# Designing a minibinder against a HigA family antidote protein

The target is an addiction module antidote protein of the HigA family, from Paracoccaceae.

Target sequence: MLQTLNSPTITEALDPVHPGEVLAEEFLAPKGLSAAALARHIGVPANRVSEIVAGRRAITGDTALRLAAAFGTSAEFWMGLQMRWELAVAARRGVGEVGPL

Starting binder sequence: SEALRRLRRLVYVFALFIDSGAKSVSKDVLDELMEDMIEVAEEVKKEEESGDEEGKEIIEELLEIVHEIIKELKELRQ

Predicted starting complex, target first:
Amino acid sequence: MLQTLNSPTITEALDPVHPGEVLAEEFLAPKGLSAAALARHIGVPANRVSEIVAGRRAITGDTALRLAAAFGTSAEFWMGLQMRWELAVAARRGVGEVGPL
Amino acid sequence: SEALRRLRRLVYVFALFIDSGAKSVSKDVLDELMEDMIEVAEEVKKEEESGDEEGKEIIEELLEIVHEIIKELKELRQ
């Protein structure tokens, strides 16, 4: 059943979501947390979290591990969001003609 | 609509939770996100009843997916 979420029909209906939007809207906002407060809690510079929330900075493995610890998710959750975002952006831009080896 | 956009985002998020095995997800986080998704799905359903006919088929398909996600998450919550 959930394998159908990867089908072309469902993927076409769902806009890709930057992981910063997920962090801001589904994790920070419900708890009333600012980006600065989260940055202090996980031990990173304040601008790292604020830039991720704004969609200007990627989540790295280091940040994913820290977010996982803070919010009770896996690190793979955050990296998966980042991976799908990067693939969606790259696919929309296109990569030209690349055939198999 | 904002409710539809949020519902699509939550469906996207839960698809990734389930693909990643969901075993390392806190019960509290899962409960909060599931409650949010149920609430937003109810809002989208009300908008469908009062809105235009465009997108109804897509909304109905999305609500089907939401139902199946909730069912699987309830089994994982045990």

All structures and binding outcomes here come from computational prediction, and none is an experimental measurement.

## V25→Q and S26→K

The first variant combines V25→Q and S26→K in the binder's loop after helix 1, and predicted affinity increases over the starting design. V25 only grazes target G72, whereas Q25 rests against target T73 and hydrogen-bonds to S74, including its backbone. K26 keeps the serine's backbone hydrogen bond to target G72 and adds packing there. Either mutation may help anchor the loop, and both enter the best design so far, the incumbent.

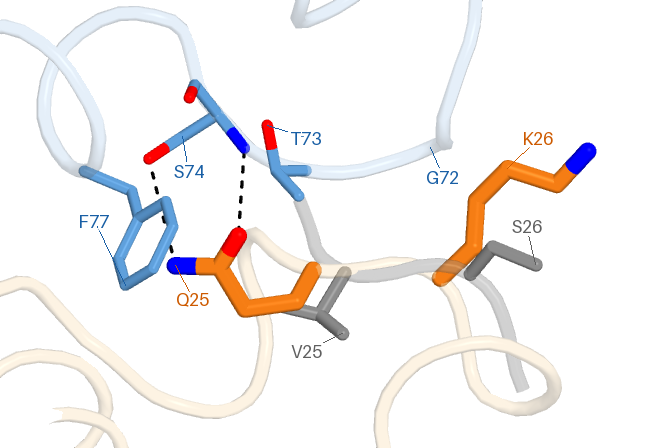
V25→Q and S26→K beside target G72, T73 and S74, with old side chains gray, new ones orange and target residues blue. Only one of the repeated predictions is pictured each time, with dashes for its possible hydrogen bonds; the discussion ignores those that don't recur across predictions.

## Y12→W

Y12→W, in helix 1, leaves predicted binding essentially unchanged. The tyrosine lies against target L14, P16, V17, L81 and R84. Tryptophan gives up the two leucines but hydrogen-bonds to the V17 backbone, while binder K26 loses its backbone bond. The gains and losses appear to cancel, and the incumbent stays.

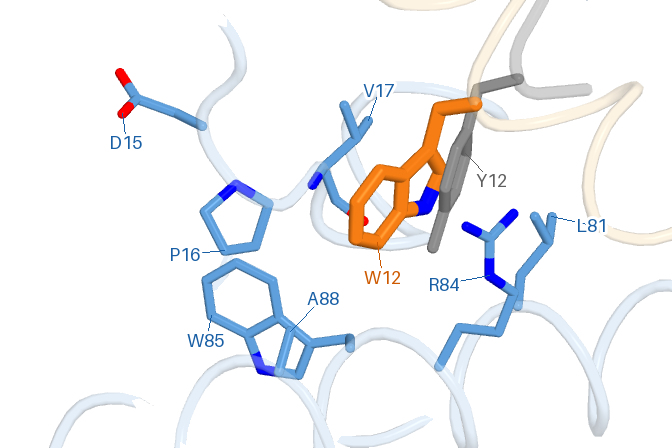
Y12→W with target P16, V17, L81 and R84.

## R6→Y and E61→I

Pairing R6→Y in helix 1 with E61→I in helix 3 is predicted to diminish binding sharply. Binder R6 forms a salt bridge with target E26, which tyrosine cannot reproduce, while binder E61 has no stable contact to lose. The lost charge is a plausible cause, but the variant cannot be placed reliably on the target, so its contacts are unknown. It is discarded.

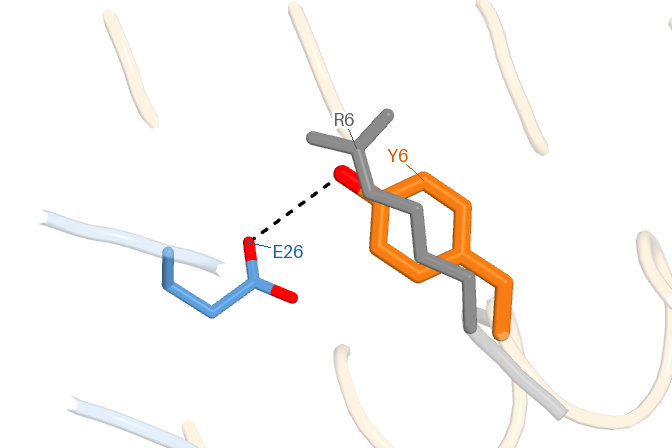
R6→Y with target E26.

## R6→F and V13→I

With R6→F and V13→I, the design is a much poorer predicted binder and is dropped. Again no trustworthy bound arrangement emerges. Replacing binder R6 is common to both such variants, which suggests that its salt bridge matters. However, isoleucine could also crowd the spot where V13 meets target V22 and F77.

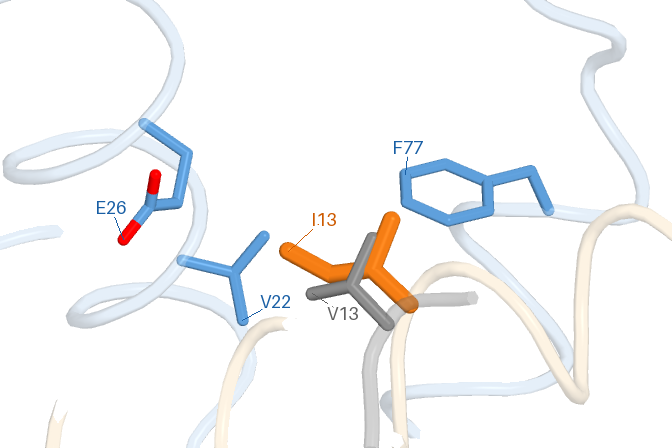
V13→I with target V22, E26 and F77.

## R9→N and Y12→H

R9→N with Y12→H, both in helix 1, makes little difference to predicted affinity. Binder R9 spans target V17, E21, V22, E25 and E26, forming salt bridges with E21 and E26. Asparagine retains only V17 and a hydrogen bond to E21. Meanwhile, H12 bonds to the target's D15 backbone, and binder R5 and R8 pair with target E25 and D15, perhaps compensating. Neither mutation is kept.

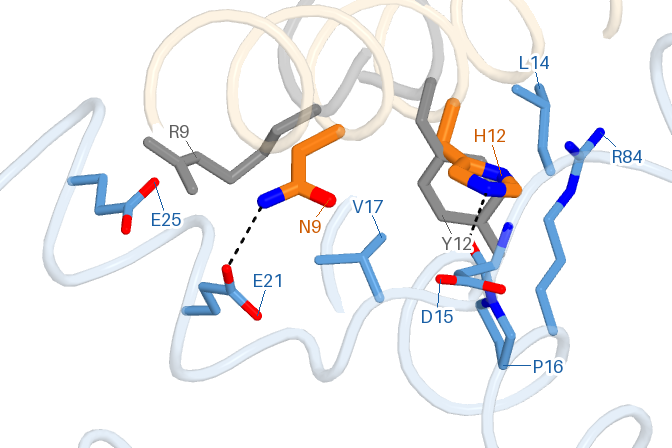
R9→N and Y12→H with target L14, D15, V17 and E21.

## A15→S

Predicted binding holds steady with A15→S in helix 1. Alanine merely brushes target T11, and serine brushes T11 and R84. The added hydroxyl finds no hydrogen-bond partner on the target, and the incumbent is retained.

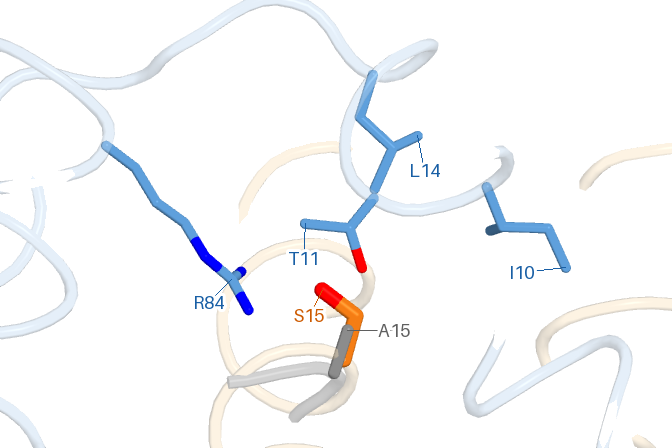
A15→S with target T11 and R84.

## R8→Q

R8→Q, in helix 1, is predicted to boost binding greatly. The arginine scarcely reaches target L14, whereas glutamine nestles against L14 and V17 and hydrogen-bonds to the D15 backbone. A shorter, neutral side chain seems to suit this largely nonpolar patch.

The binder also shifts on the target. Its R5 now bonds to the backbone of target D15 and P16, its V11 meets target L5, and its Y12 leaves target L14 and L81. The benefit may therefore come partly from the new placement. This variant becomes the incumbent.

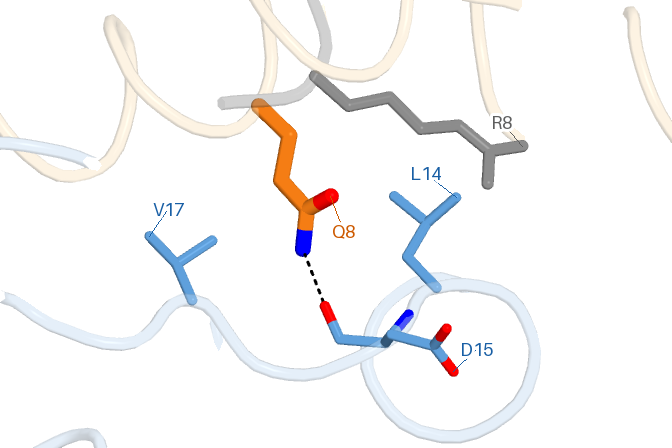
R8→Q with target L14, D15 and V17.

## Q8→I and Y12→N

Predicted affinity decreases steeply with Q8→I and Y12→N. Isoleucine keeps target L14 but loses V17, and its side chain cannot bond to the D15 backbone. Y12, which now lies against target L5 and R84, gives way to a small polar residue that hardly reaches either. Binder A15 and L16 also lose target L2. Thinner packing probably outweighs a new salt bridge from binder D19 to target R84, and the pair is rejected.

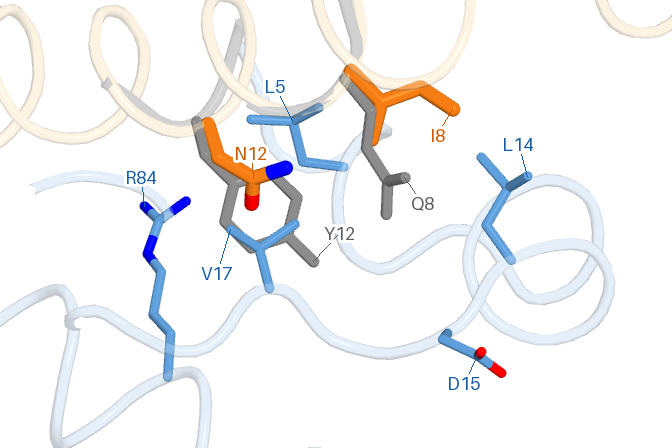
Q8→I and Y12→N with target L5, L14, D15, V17 and R84.

## L10→M

L10→M, in helix 1, yields a far poorer predicted binder and is not adopted. Leucine presses against target E26, while the more flexible methionine makes only glancing contact. Leucine's branched shape may matter here, although this modest contact change does not fully explain so large a drop.

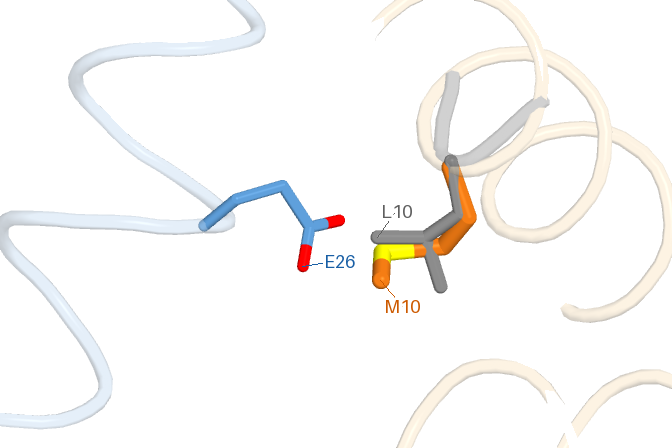
L10→M with target E26.

## Q8→Y and Y12→V

Together, Q8→Y and Y12→V are predicted to boost binding. Y8 gives up the bond to the target's D15 backbone, but covers I10 as well as L14 and V17, and hydrogen-bonds to R84. V12 preserves contact with target L5 and R84 using a much smaller side chain. It may leave room for the new ring, though the two effects cannot be separated. Both mutations pass into the incumbent.

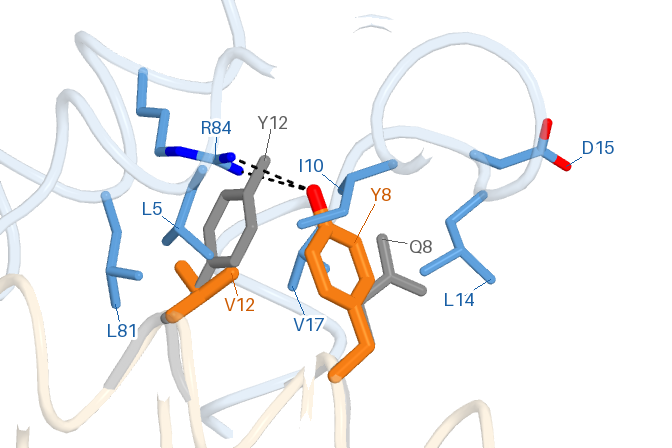
Q8→Y and Y12→V with target L5, I10, L14, V17 and R84.

## V11→A and I58→F

V11→A in helix 1 with I58→F in helix 3 decreases predicted affinity. Alanine still touches target L5, and phenylalanine adds target T9 to the isoleucine's A13 and L14. Elsewhere, binder D19 and S20 lose target L2 and E76. The larger ring might disturb the helices' seating, but the local contacts offer no clear explanation. The incumbent stands.

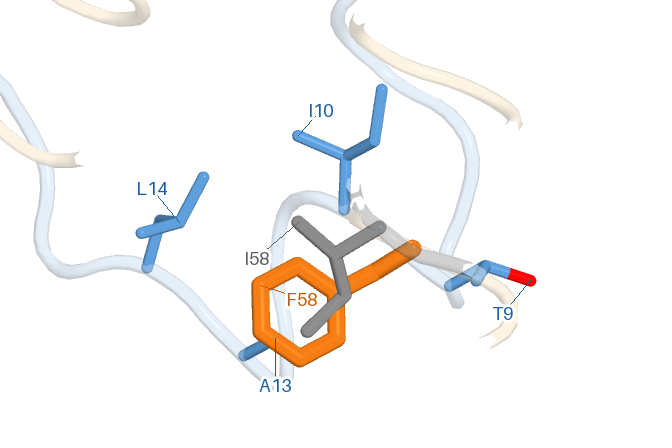
I58→F with target T9, A13 and L14.

## R9→L and L16→F

The helix 1 mutations R9→L and L16→F are predicted to diminish binding severely. Leucine at position 9 keeps most of the packing but loses the salt bridges to target E21 and E26. F16 adds target R84 to the leucine's L2, F77, G80 and L81, while binder V12 loses R84.

Since asparagine was tolerated at position 9 in an earlier variant, charge loss alone is an incomplete explanation. A nonpolar group among glutamates, crowding by F16, or both may be responsible. Neither mutation is carried forward.

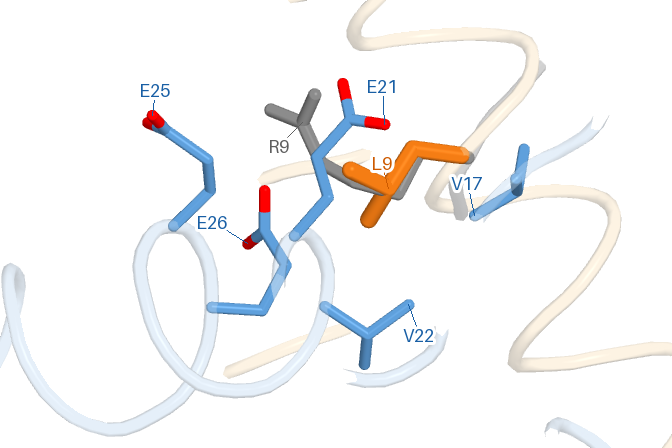
R9→L with target V17, E21, V22, E25 and E26.

## R5→K and L62→I

Combining R5→K in helix 1 with L62→I in helix 3 gives a poorer predicted binder, which is set aside. Binder R5 hydrogen-bonds to the backbone of target D15 and P16 and forms a salt bridge with E21. Lysine has the same charge but holds no lasting contact, plausibly because it lacks arginine's broad array of hydrogen-bond donors. Position 62 touches target I10 either way, making R5→K the likelier cause.

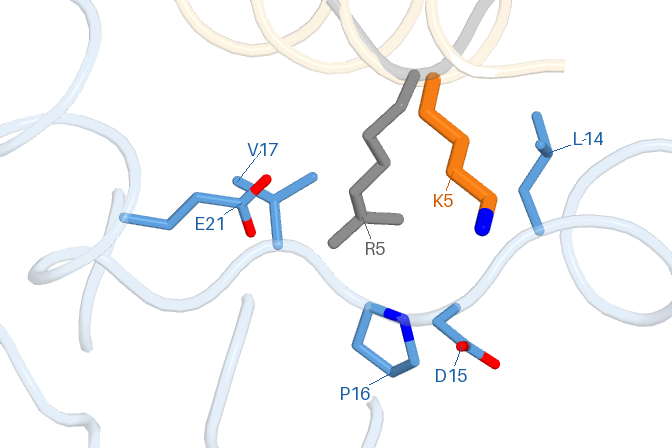
R5→K with target D15, P16 and E21.

## I18→T

With I18→T in helix 1, predicted affinity decreases. Isoleucine leans on target M1, which the smaller, more polar threonine only skims. Binder D19 also loses its bond to the target's L2 backbone, and binder S20 loses target E76. Nonpolar bulk here seems to help hold the target's N-terminus, so I18 stays.

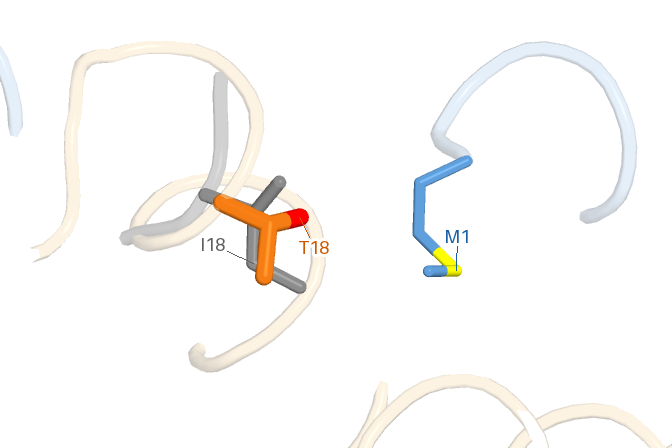
I18→T with target M1.

## R5→L and L33→I

R5→L, together with L33→I in helix 2, is predicted to diminish binding greatly. Leucine at position 5 loses all the arginine's polar bonds and just grazes target L14. Position 33 gives up its faint contact with target E26 and F27, and binder L4 and I58 lose target L14. Added contacts with target S74 apparently cannot compensate. The variant is rejected, and it again points to R5 without isolating it.

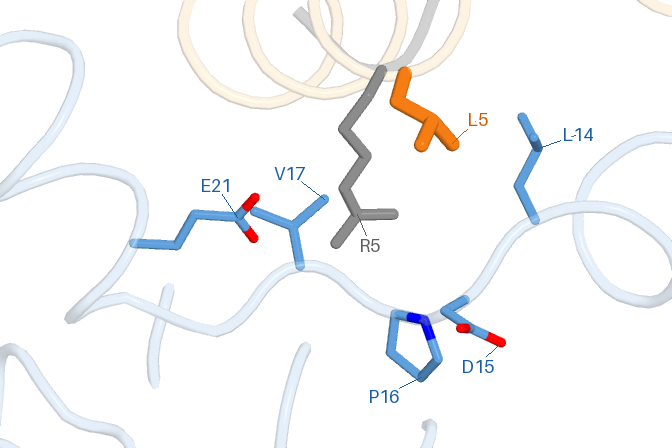
R5→L with target L14, D15, P16 and E21.

## L10→M and E72→M

When L10→M is paired with E72→M in helix 3, predicted affinity decreases. Methionine at position 10 again slackens contact with target E26, and binder M72 only brushes target M1, which the glutamate rests against. The result agrees with L10→M alone, although the drop is smaller against this incumbent, which remains in place.

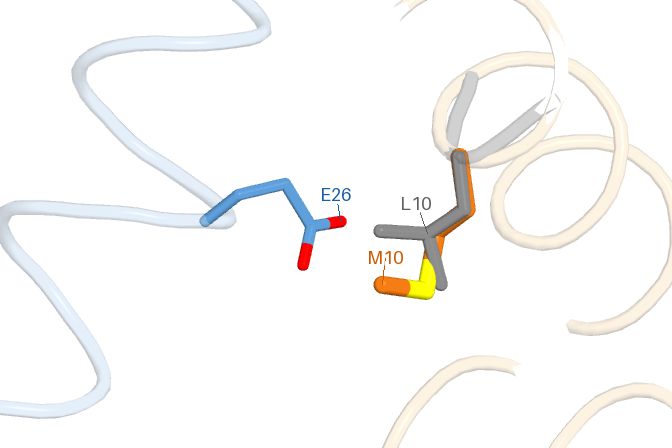
L10→M with target E26.

## F17→L and I65→A

F17→L in helix 1 with I65→A in helix 3 makes a better predicted binder. Leucine keeps the contact with target F77, while alanine keeps target T4 and releases L5. Binder S20 now hydrogen-bonds to target S74 and meets F77, and binder E61 bonds to target T9, although some packing on target L2, L5 and L14 disappears. Smaller side chains may let the helices settle more favorably. The pair becomes the incumbent, with neither mutation credited alone.

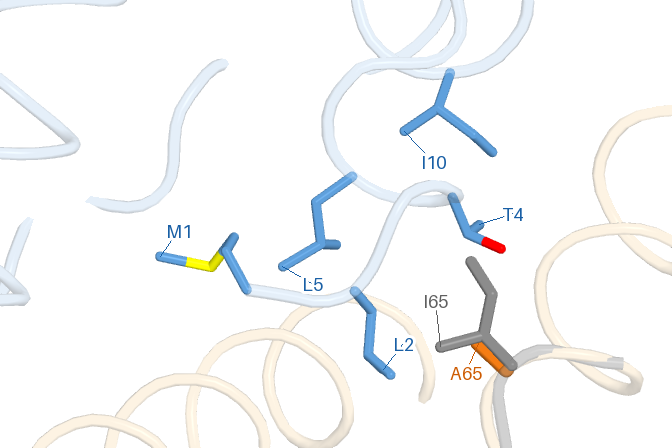
I65→A with target T4 and L5.

## E48→F and E57→A

E48→F in helix 2 and E57→A in helix 3 leave predicted affinity about level. Position 48 has no persistent target contact in either form. Alanine loses E57's hydrogen bond and most of its packing with target T9, suggesting that these are dispensable. The incumbent is unchanged.

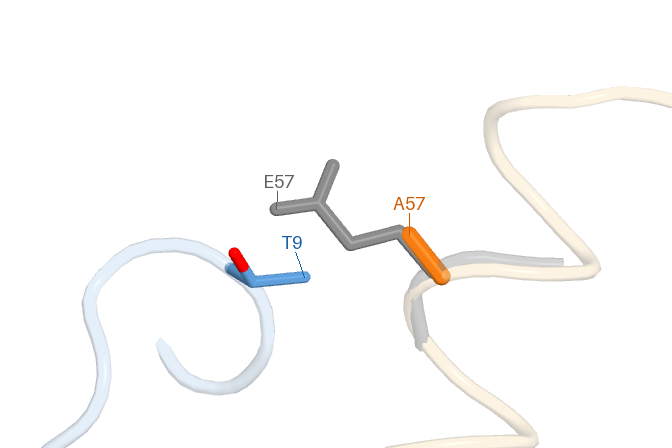
E57→A with target T9.

## A15→S and D36→R

Predicted binding barely moves with A15→S and the helix 2 mutation D36→R. Binder D36 sits near the like-charged target E26, whereas arginine forms a salt bridge with it, bonds to its backbone and touches P30. Serine loosens the alanine's contact with target L2, and binder S20 and E61 lose target F77 and I10. These losses may offset the improved charge pairing, and neither mutation is kept.

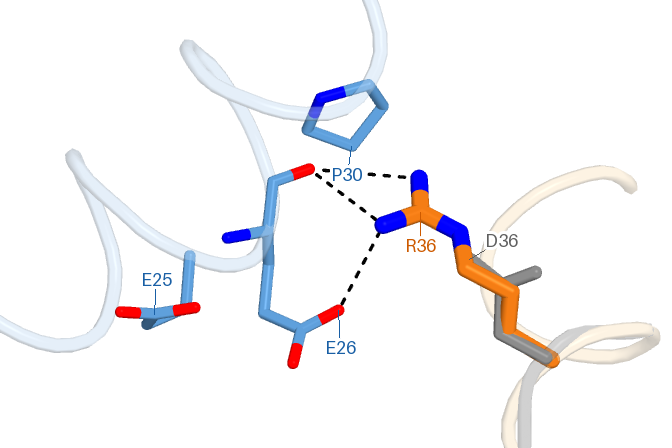
D36→R with target E26 and P30.

## The final design

The best design overall carries R8→Y, Y12→V, F17→L, V25→Q, S26→K and I65→A. It is a far better predicted binder than the starting design, with a confidently modelled interface.

Final binder sequence: SEALRRLYRLVVVFALLIDSGAKSQKKDVLDELMEDMIEVAEEVKKEEESGDEEGKEIIEELLEAVHEIIKELKELRQ

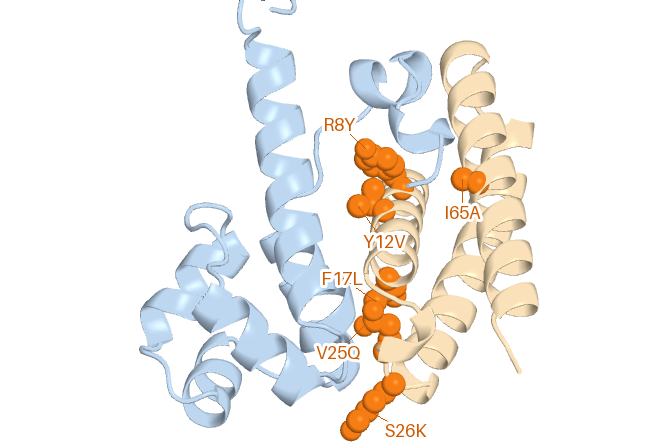
The final complex, with the target pale blue, the binder pale orange and side chains that differ from the start shown as orange spheres.

## What this target wants

Binder helix 1 carries most of the interface. The predictions favor arginines at positions 5, 6 and 9, facing the target's acidic E21 and E26, with R5 also reaching the D15 and P16 backbone. Much of this evidence comes from paired mutations, and position 9 tolerated asparagine in one setting. At position 8, they favor a neutral side chain that both packs on target L14 and V17 and hydrogen-bonds: glutamine, or better still tyrosine accompanied by V12.

The favored design presents nonpolar V13, L16 and L17 to target F77 and its neighbors, with L10 against target E26 and I18 kept nonpolar. Binder S20, Q25 and K26 supply hydrogen bonds along target G72 to S74. On helix 3, I58, E61, L62 and a small A65 meet the target's N-terminal region.

The predictions discourage methionine at position 10 and threonine at 18. Less conclusively, they disfavor replacing R5 or R6, placing leucine at 9, pairing I8 with N12, and enlarging positions 13, 16 or 58.